# Mutating an antibody Fv against a Parcubacteria ribosomal subunit interface protein

The binder covered a patch of β-strands and adjoining loops on its target, a ribosomal subunit interface protein from the Parcubacteria group. This surface mixed charged and hydrophobic side chains and had a helix alongside it.

Target sequence: MKIDIFAKNLELTNPIGVFIDNKIGGLAKLFRSDEIIKVKVEIARTTKHHRNGDVYHAEGNLNIDGKLVRAEADDSDIRIAITKVKDALQVEIKKFKEKKKDRARQSKE

Starting Fv: VH: EVQLQQSGPELVKPGASVKISCKASGYTFTDGDMNWVKQSHGKNLEWIGLIYAENGETRYNQKFKGKATLTVDKSSRTAYMELLSLTSEDSAVYYCARELRWAIRMDVWGAGTTVTVSS VL: DIQMTQTTSSLSASLGDRVTISCRASQDIHKWLHWYQQKPDGTVNLLIFYSSKLQSGVPSRFSGSGSGTDYSLTISNLEQEDIATYFCQQDFSTPDTFGGGTKLEIK

All structures and binding changes here came from computational prediction, and none was measured. Numbering runs sequentially along each chain rather than following an antibody scheme. Each candidate was compared with the template, meaning the best design up to that point.

In the starting model, heavy-chain D33 and E99 formed salt bridges with target K2, while heavy-chain I104 and R105 met target D4. The light chain spread over target F6, K38, K40 and the stretch from N63 to L68.

## The CDR1 loops

Predicted engagement of the target by the light-chain H30K candidate waned sharply. The histidine, in CDR-L1, had rested against target L68, and with lysine there the complex could not be modelled reliably. A compact ring probably suited that leucine better than a flexible, charged chain.

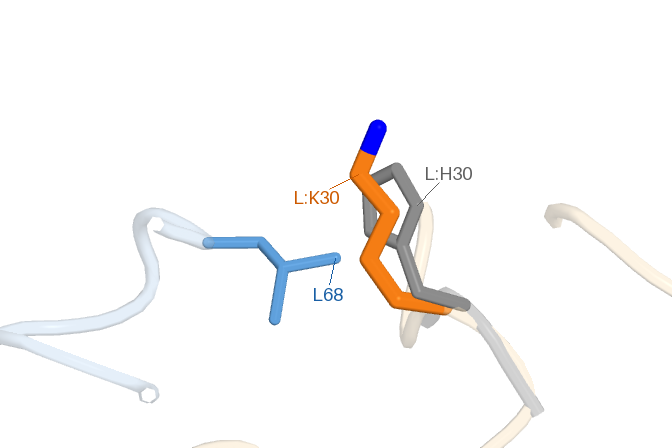
Light-chain H30K beside target L68, with the old side chain in gray, the new one in orange and target residues in blue. Each close-up shows one of several predicted models, with close polar atoms joined by dashes; some don't hold up in repeat predictions, and the text doesn't count them.

When heavy-chain D31F was introduced, predicted binding improved. Neither aspartate nor phenylalanine at this CDR-H1 position touched the target consistently. The gains appeared in CDR-H3, where heavy-chain W102 formed backbone-to-backbone hydrogen bonds with target I3 and I5 and settled against I5. The mutation may have helped indirectly by changing how that loop sat. This candidate became the template.

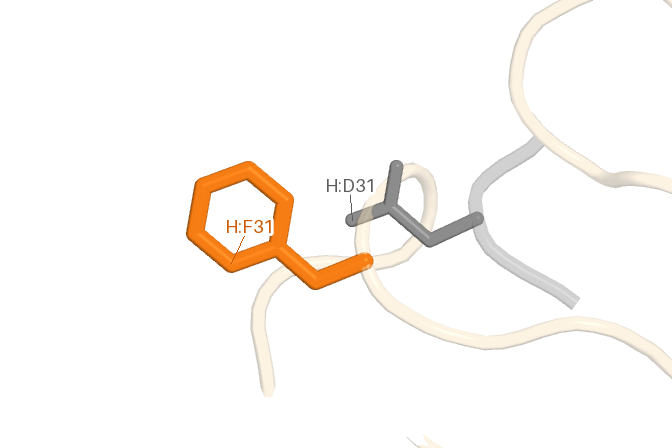
Heavy-chain D31F, with no target residue near enough to be drawn.

## The CDR3 loops over the strands and helix

Introducing heavy-chain I104P gave a steep decline in predicted binding. This CDR-H3 isoleucine had nestled among target K2, I3, D4 and K38, with its backbone hydrogen-bonded to D4. Proline still touched the first three but lost K38 and the hydrogen bond, and heavy-chain W102 lost its backbone bond to target I3. Proline has no amide hydrogen to donate and restricts the backbone, which likely made it a poor fit against a strand.

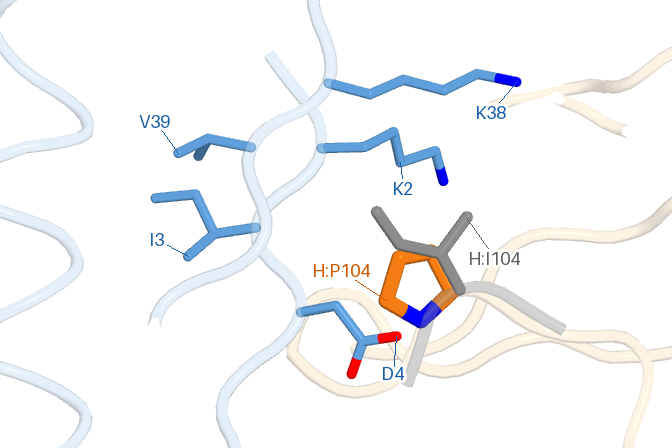
Heavy-chain I104P with target K2, I3, D4, K38 and V39.

At the next position, heavy-chain R105K lowered modelled binding drastically. The arginine had formed a salt bridge with target D4, and the lysine candidate had no dependable bound structure. Positive charge alone was apparently insufficient. Arginine reaches farther, and its flat guanidinium group can engage both oxygens of a carboxylate.

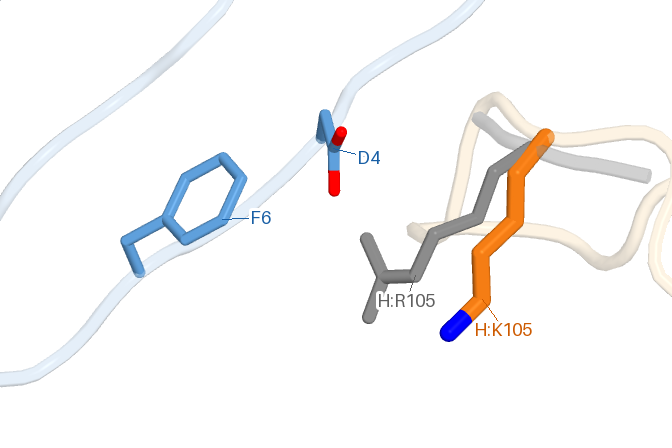
Heavy-chain R105K with target D4 and F6.

The prediction for heavy-chain I104D was that it weakened binding greatly. No trustworthy arrangement emerged to replace the isoleucine's contacts. Target K2 and K38 might seem to invite an acid, but aspartate would also have sat close to target D4 and offered much less nonpolar surface.

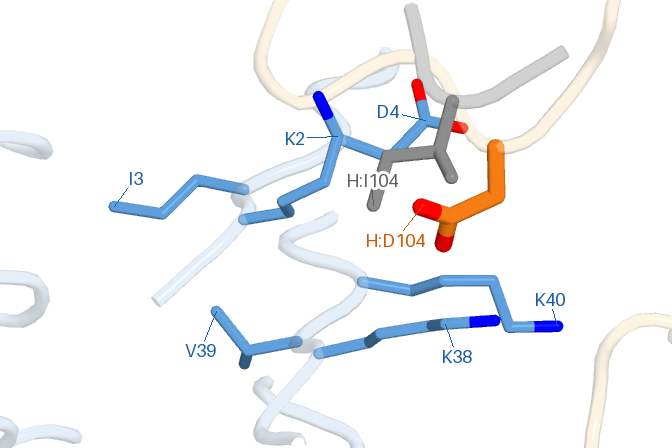
Heavy-chain I104D, laid onto the earlier design's pose, with target K2, I3, D4, K38, V39 and K40.

For light-chain D91W, the computed verdict was a roughly equivalent binder. In CDR-L3, the aspartate had held target K38 through a salt bridge and a backbone hydrogen bond. Tryptophan kept the backbone bond and lay against the lysine, while light-chain D96 took over the salt bridge.

Elsewhere, heavy-chain W102 reached target N14, but light-chain W32 lost target K40 and light-chain Y50 lost its hydrogen bond and contact with target D4. The gains and losses seem to have balanced, and the mutation was not kept.

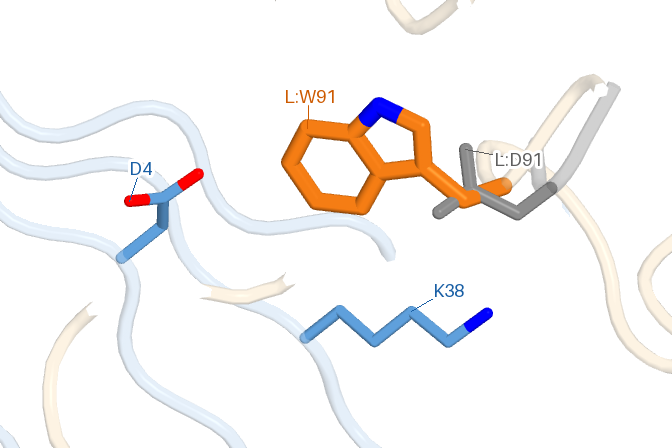
Light-chain D91W with target D4 and K38.

Modelled engagement by the heavy-chain I104R candidate fell a long way. Where isoleucine had fitted against the strands, arginine left the binding position uncertain. It could in principle pair with target D4, but it probably brought too much length and positive charge between target K2 and K38.

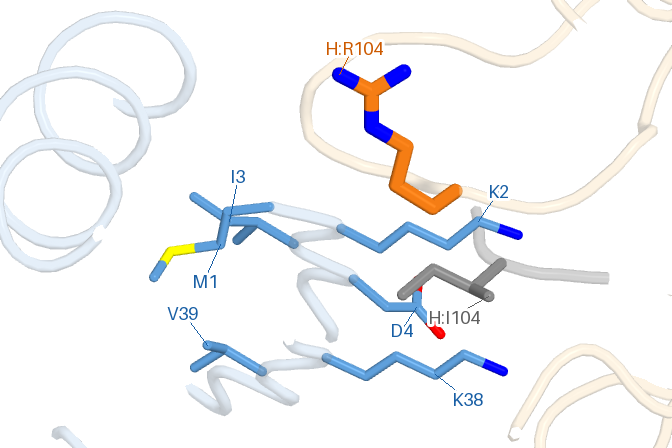
Heavy-chain I104R with target M1, K2, I3, D4, K38 and V39.

With heavy-chain R105A in the binder, binding was expected to be far weaker. Alanine could not form the salt bridge to target D4, and no convincing complex was found. Since a methyl group is unlikely to clash, this suggested that the arginine itself supplied something important.

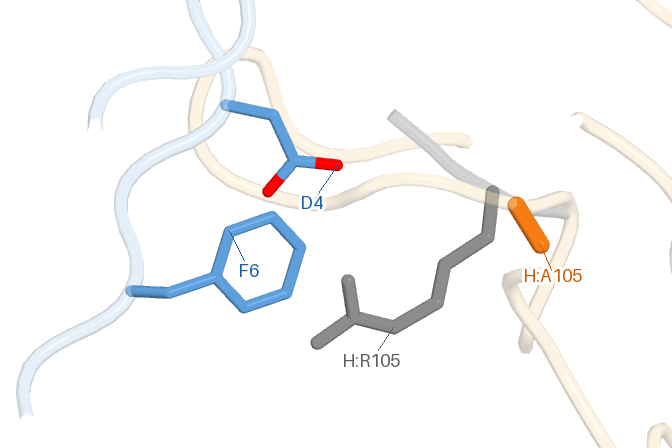
Heavy-chain R105A, laid onto the earlier design's pose, with target D4 and F6.

Putting in heavy-chain W102L brought a decline in predicted binding. The tryptophan had bridged strand and helix: its backbone paired with target I3 and I5, it lay against I5, G17 and D21, and it hydrogen-bonded to D21. Leucine touched only I3, although heavy-chain R101 picked up a backbone bond to that residue. Leucine presumably lacked the breadth to reach the helix, and it has no counterpart to the indole NH. The template kept its tryptophan.

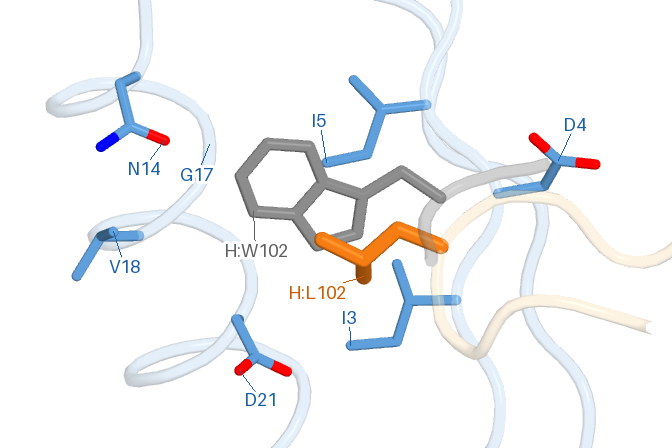
Heavy-chain W102L with target I3, D4, I5, N14, G17, V18 and D21.

Heavy-chain I104K cut computed binding severely. The binder shifted on the target, and of the isoleucine's partners, lysine only grazed K38. Heavy-chain D33 and Y52 both lost target K2, and heavy-chain R59 lost its hydrogen bond to the backbone of target S33. A lysine placed between target lysines may have been repelled, pulling other parts of the interface out of position.

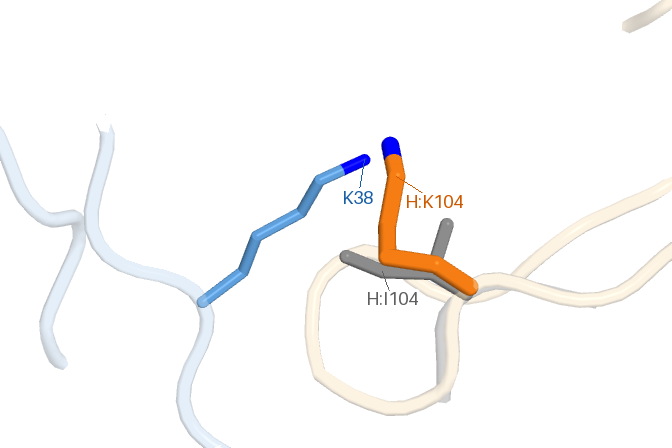
Heavy-chain I104K with target K38, showing the old binder laid onto the new pose.

Heavy-chain E99D was predicted to leave binding essentially unchanged. The shorter acid, at the base of CDR-H3, kept the salt bridge to target K2 but gave up the glutamate's additional close contact with it. Heavy-chain R59 gained a hydrogen bond to the backbone of target E35, and heavy-chain W102 reached target N14. The flexible lysine could apparently meet either acid, and the template retained glutamate.

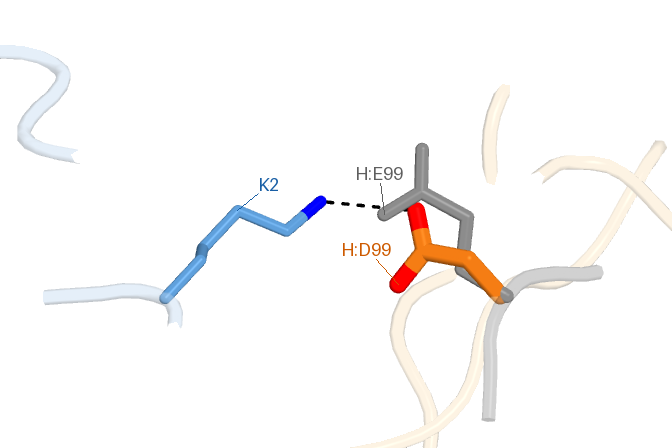
Heavy-chain E99D with target K2.

The modelled verdict on heavy-chain R105E was a badly impaired binder. The mutation put a negative charge where arginine had paired with target D4, and the complex could not be placed with any certainty. Repulsion was plausible, but the lysine and alanine results suggested that losing arginine was damaging enough.

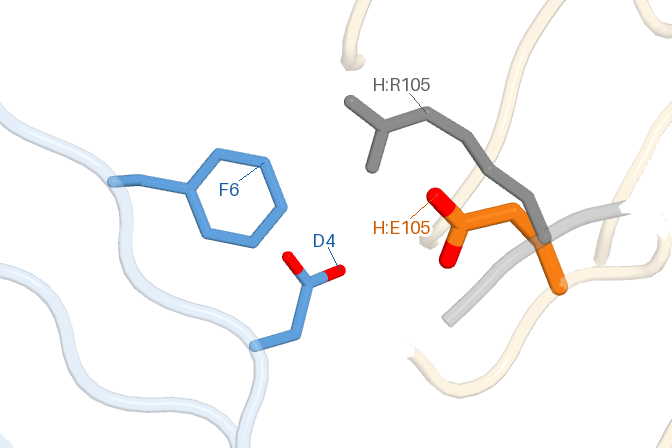
Heavy-chain R105E with target D4 and F6.

For the heavy-chain I104F candidate, predicted engagement dropped steeply. Phenylalanine touched all of the isoleucine's partners and added target V39, but the backbone hydrogen bond to target D4 disappeared. Heavy-chain W102 also lost its backbone bond to target I3 and its hold on D21. The larger ring probably pushed the loop out of place, so being hydrophobic and touching more residues was not enough.

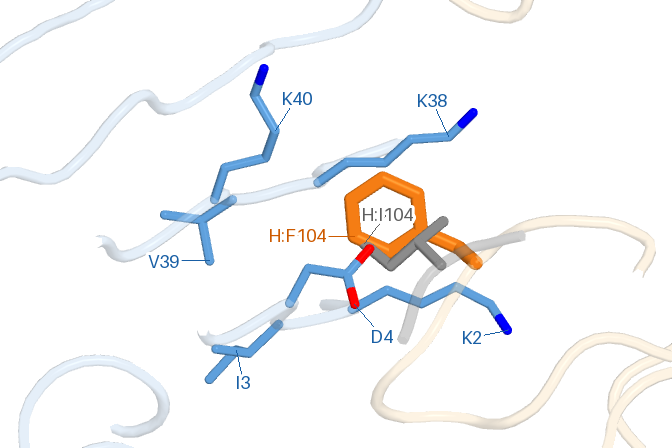
Heavy-chain I104F with target K2, I3, D4, K38, V39 and K40.

Once heavy-chain I104E was introduced, modelled binding weakened greatly. As with aspartate, no reliable complex emerged, so the extra reach toward the target's lysines did not help. Taken together, the mutations here suggested a site that needed a moderately sized nonpolar side chain on a backbone able to hydrogen-bond to target D4.

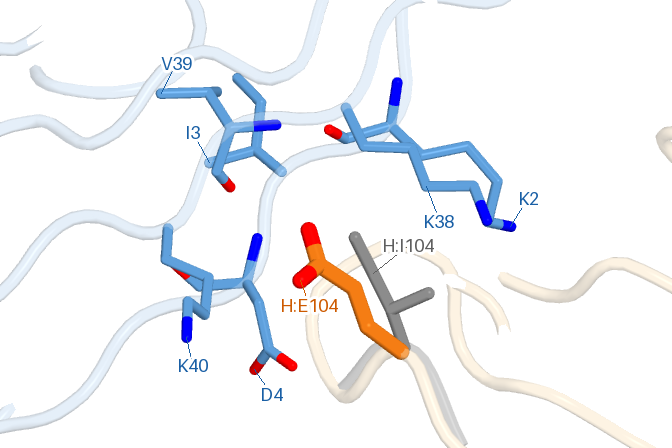
Heavy-chain I104E, laid onto the earlier design's pose, with target K2, I3, D4, K38, V39 and K40.

Introducing heavy-chain L100R gave an improvement in predicted binding. Neither side chain at this CDR-H3 position made a lasting contact with the target. Heavy-chain W102 gained contact with target N14 and lost its backbone bond to I3, which hinted at a small adjustment of the loop. That exchange did not explain the gain, since N14 contact had also appeared in candidates that merely matched the template. The mutation was carried forward, making D31F/L100R the template.

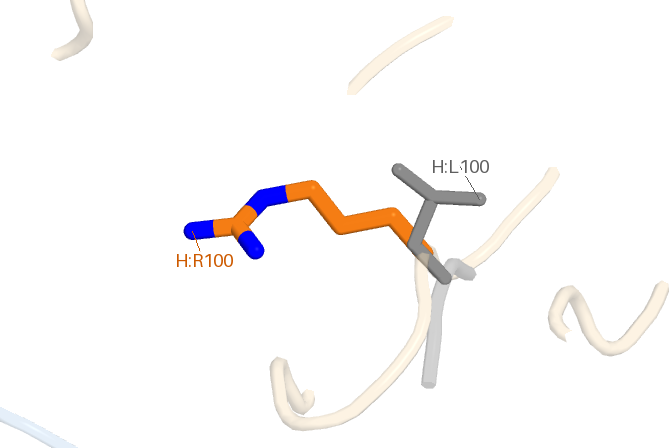
Heavy-chain L100R, with no target residue close enough to be shown.

## The heavy-chain loops around target K2 and D21

In CDR-H2, heavy-chain L50I kept computed binding about steady. Leucine had only brushed target K2, and isoleucine made no consistent contact. Light-chain Y50 lost its hydrogen bond to target D4 and its contacts with D4 and F6, suggesting that these were dispensable in this setting. The template stayed as it was.

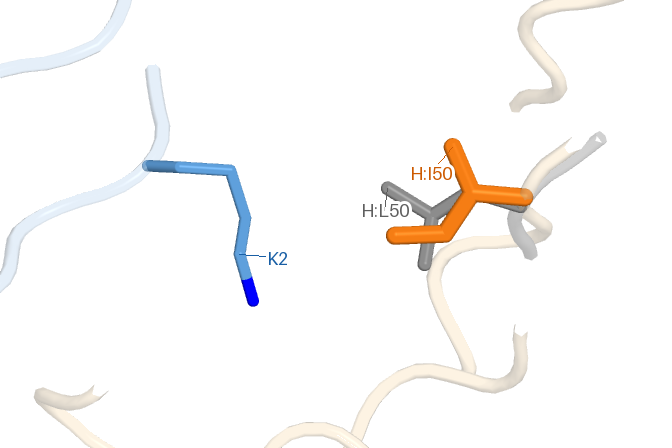
Heavy-chain L50I with target K2.

The expectation for heavy-chain Y52H was little change in binding. This CDR-H2 tyrosine had leaned on target K2, whereas the smaller histidine had no regular partner. The aromatic contact probably added little to the salt bridges already holding that lysine. This mutation was not adopted either.

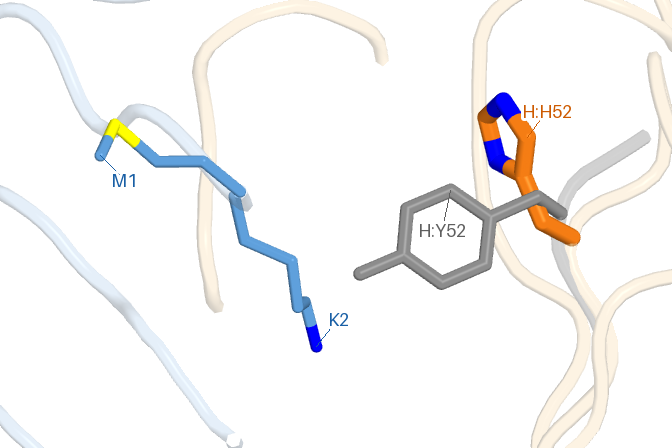
Heavy-chain Y52H with target M1 and K2.

For heavy-chain R101E, the predicted verdict was a severely impaired binder. The CDR-H3 arginine had formed a salt bridge with target D21 on the helix, and the glutamate candidate yielded no credible bound structure. Replacing an attractive pair with two acids was the likely cause, though this mutation alone could not separate the lost bridge from added repulsion.

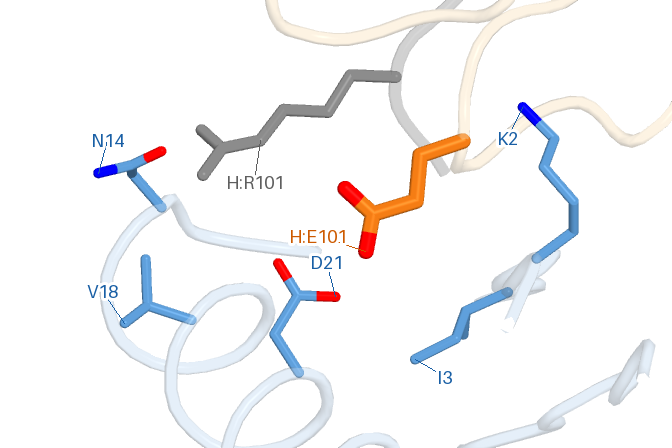
Heavy-chain R101E, laid onto the earlier design's pose, with target K2, I3, N14, V18 and D21.

## The interface as a whole

The best design was heavy-chain D31F/L100R, with the light chain unchanged. It was predicted to bind far better than the starting Fv, and its interface was modelled with confidence.

Final Fv: VH: EVQLQQSGPELVKPGASVKISCKASGYTFTFGDMNWVKQSHGKNLEWIGLIYAENGETRYNQKFKGKATLTVDKSSRTAYMELLSLTSEDSAVYYCARERRWAIRMDVWGAGTTVTVSS VL: DIQMTQTTSSLSASLGDRVTISCRASQDIHKWLHWYQQKPDGTVNLLIFYSSKLQSGVPSRFSGSGSGTDYSLTISNLEQEDIATYFCQQDFSTPDTFGGGTKLEIK

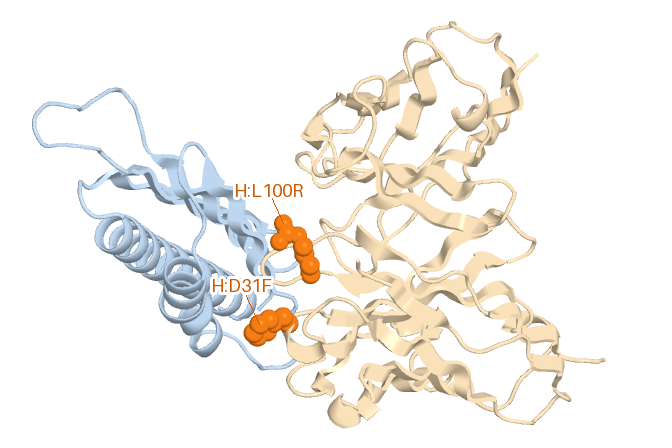
The whole final complex, with the target in pale blue, the binder in pale orange and the side chains that differ from the start as orange spheres.

The predictions favored an interface carried by CDR-H3. Heavy-chain position 104 needed isoleucine against target K2, I3, D4 and K38, with a backbone bond to D4, and position 105 needed arginine to pair with D4. Toward the helix, they favored tryptophan at heavy-chain 102, spanning target I5, N14, G17, V18 and D21, and arginine at 101 opposite D21.

Around that core, either acid at heavy-chain 99 served target K2, and histidine was preferred to lysine at light-chain 30 beside target L68. Heavy-chain 50 and 52 and light-chain 91 tolerated the mutations tried. Both predicted gains, heavy-chain F31 and R100, came from residues with no steady target contact, so positions just outside the interface were worth exploring.

The changes to avoid, by these predictions, were charge, proline or a bulky ring at heavy-chain 104, replacing arginine at 105 even with lysine, shrinking 102 to leucine, and placing an acid opposite target D4 or D21.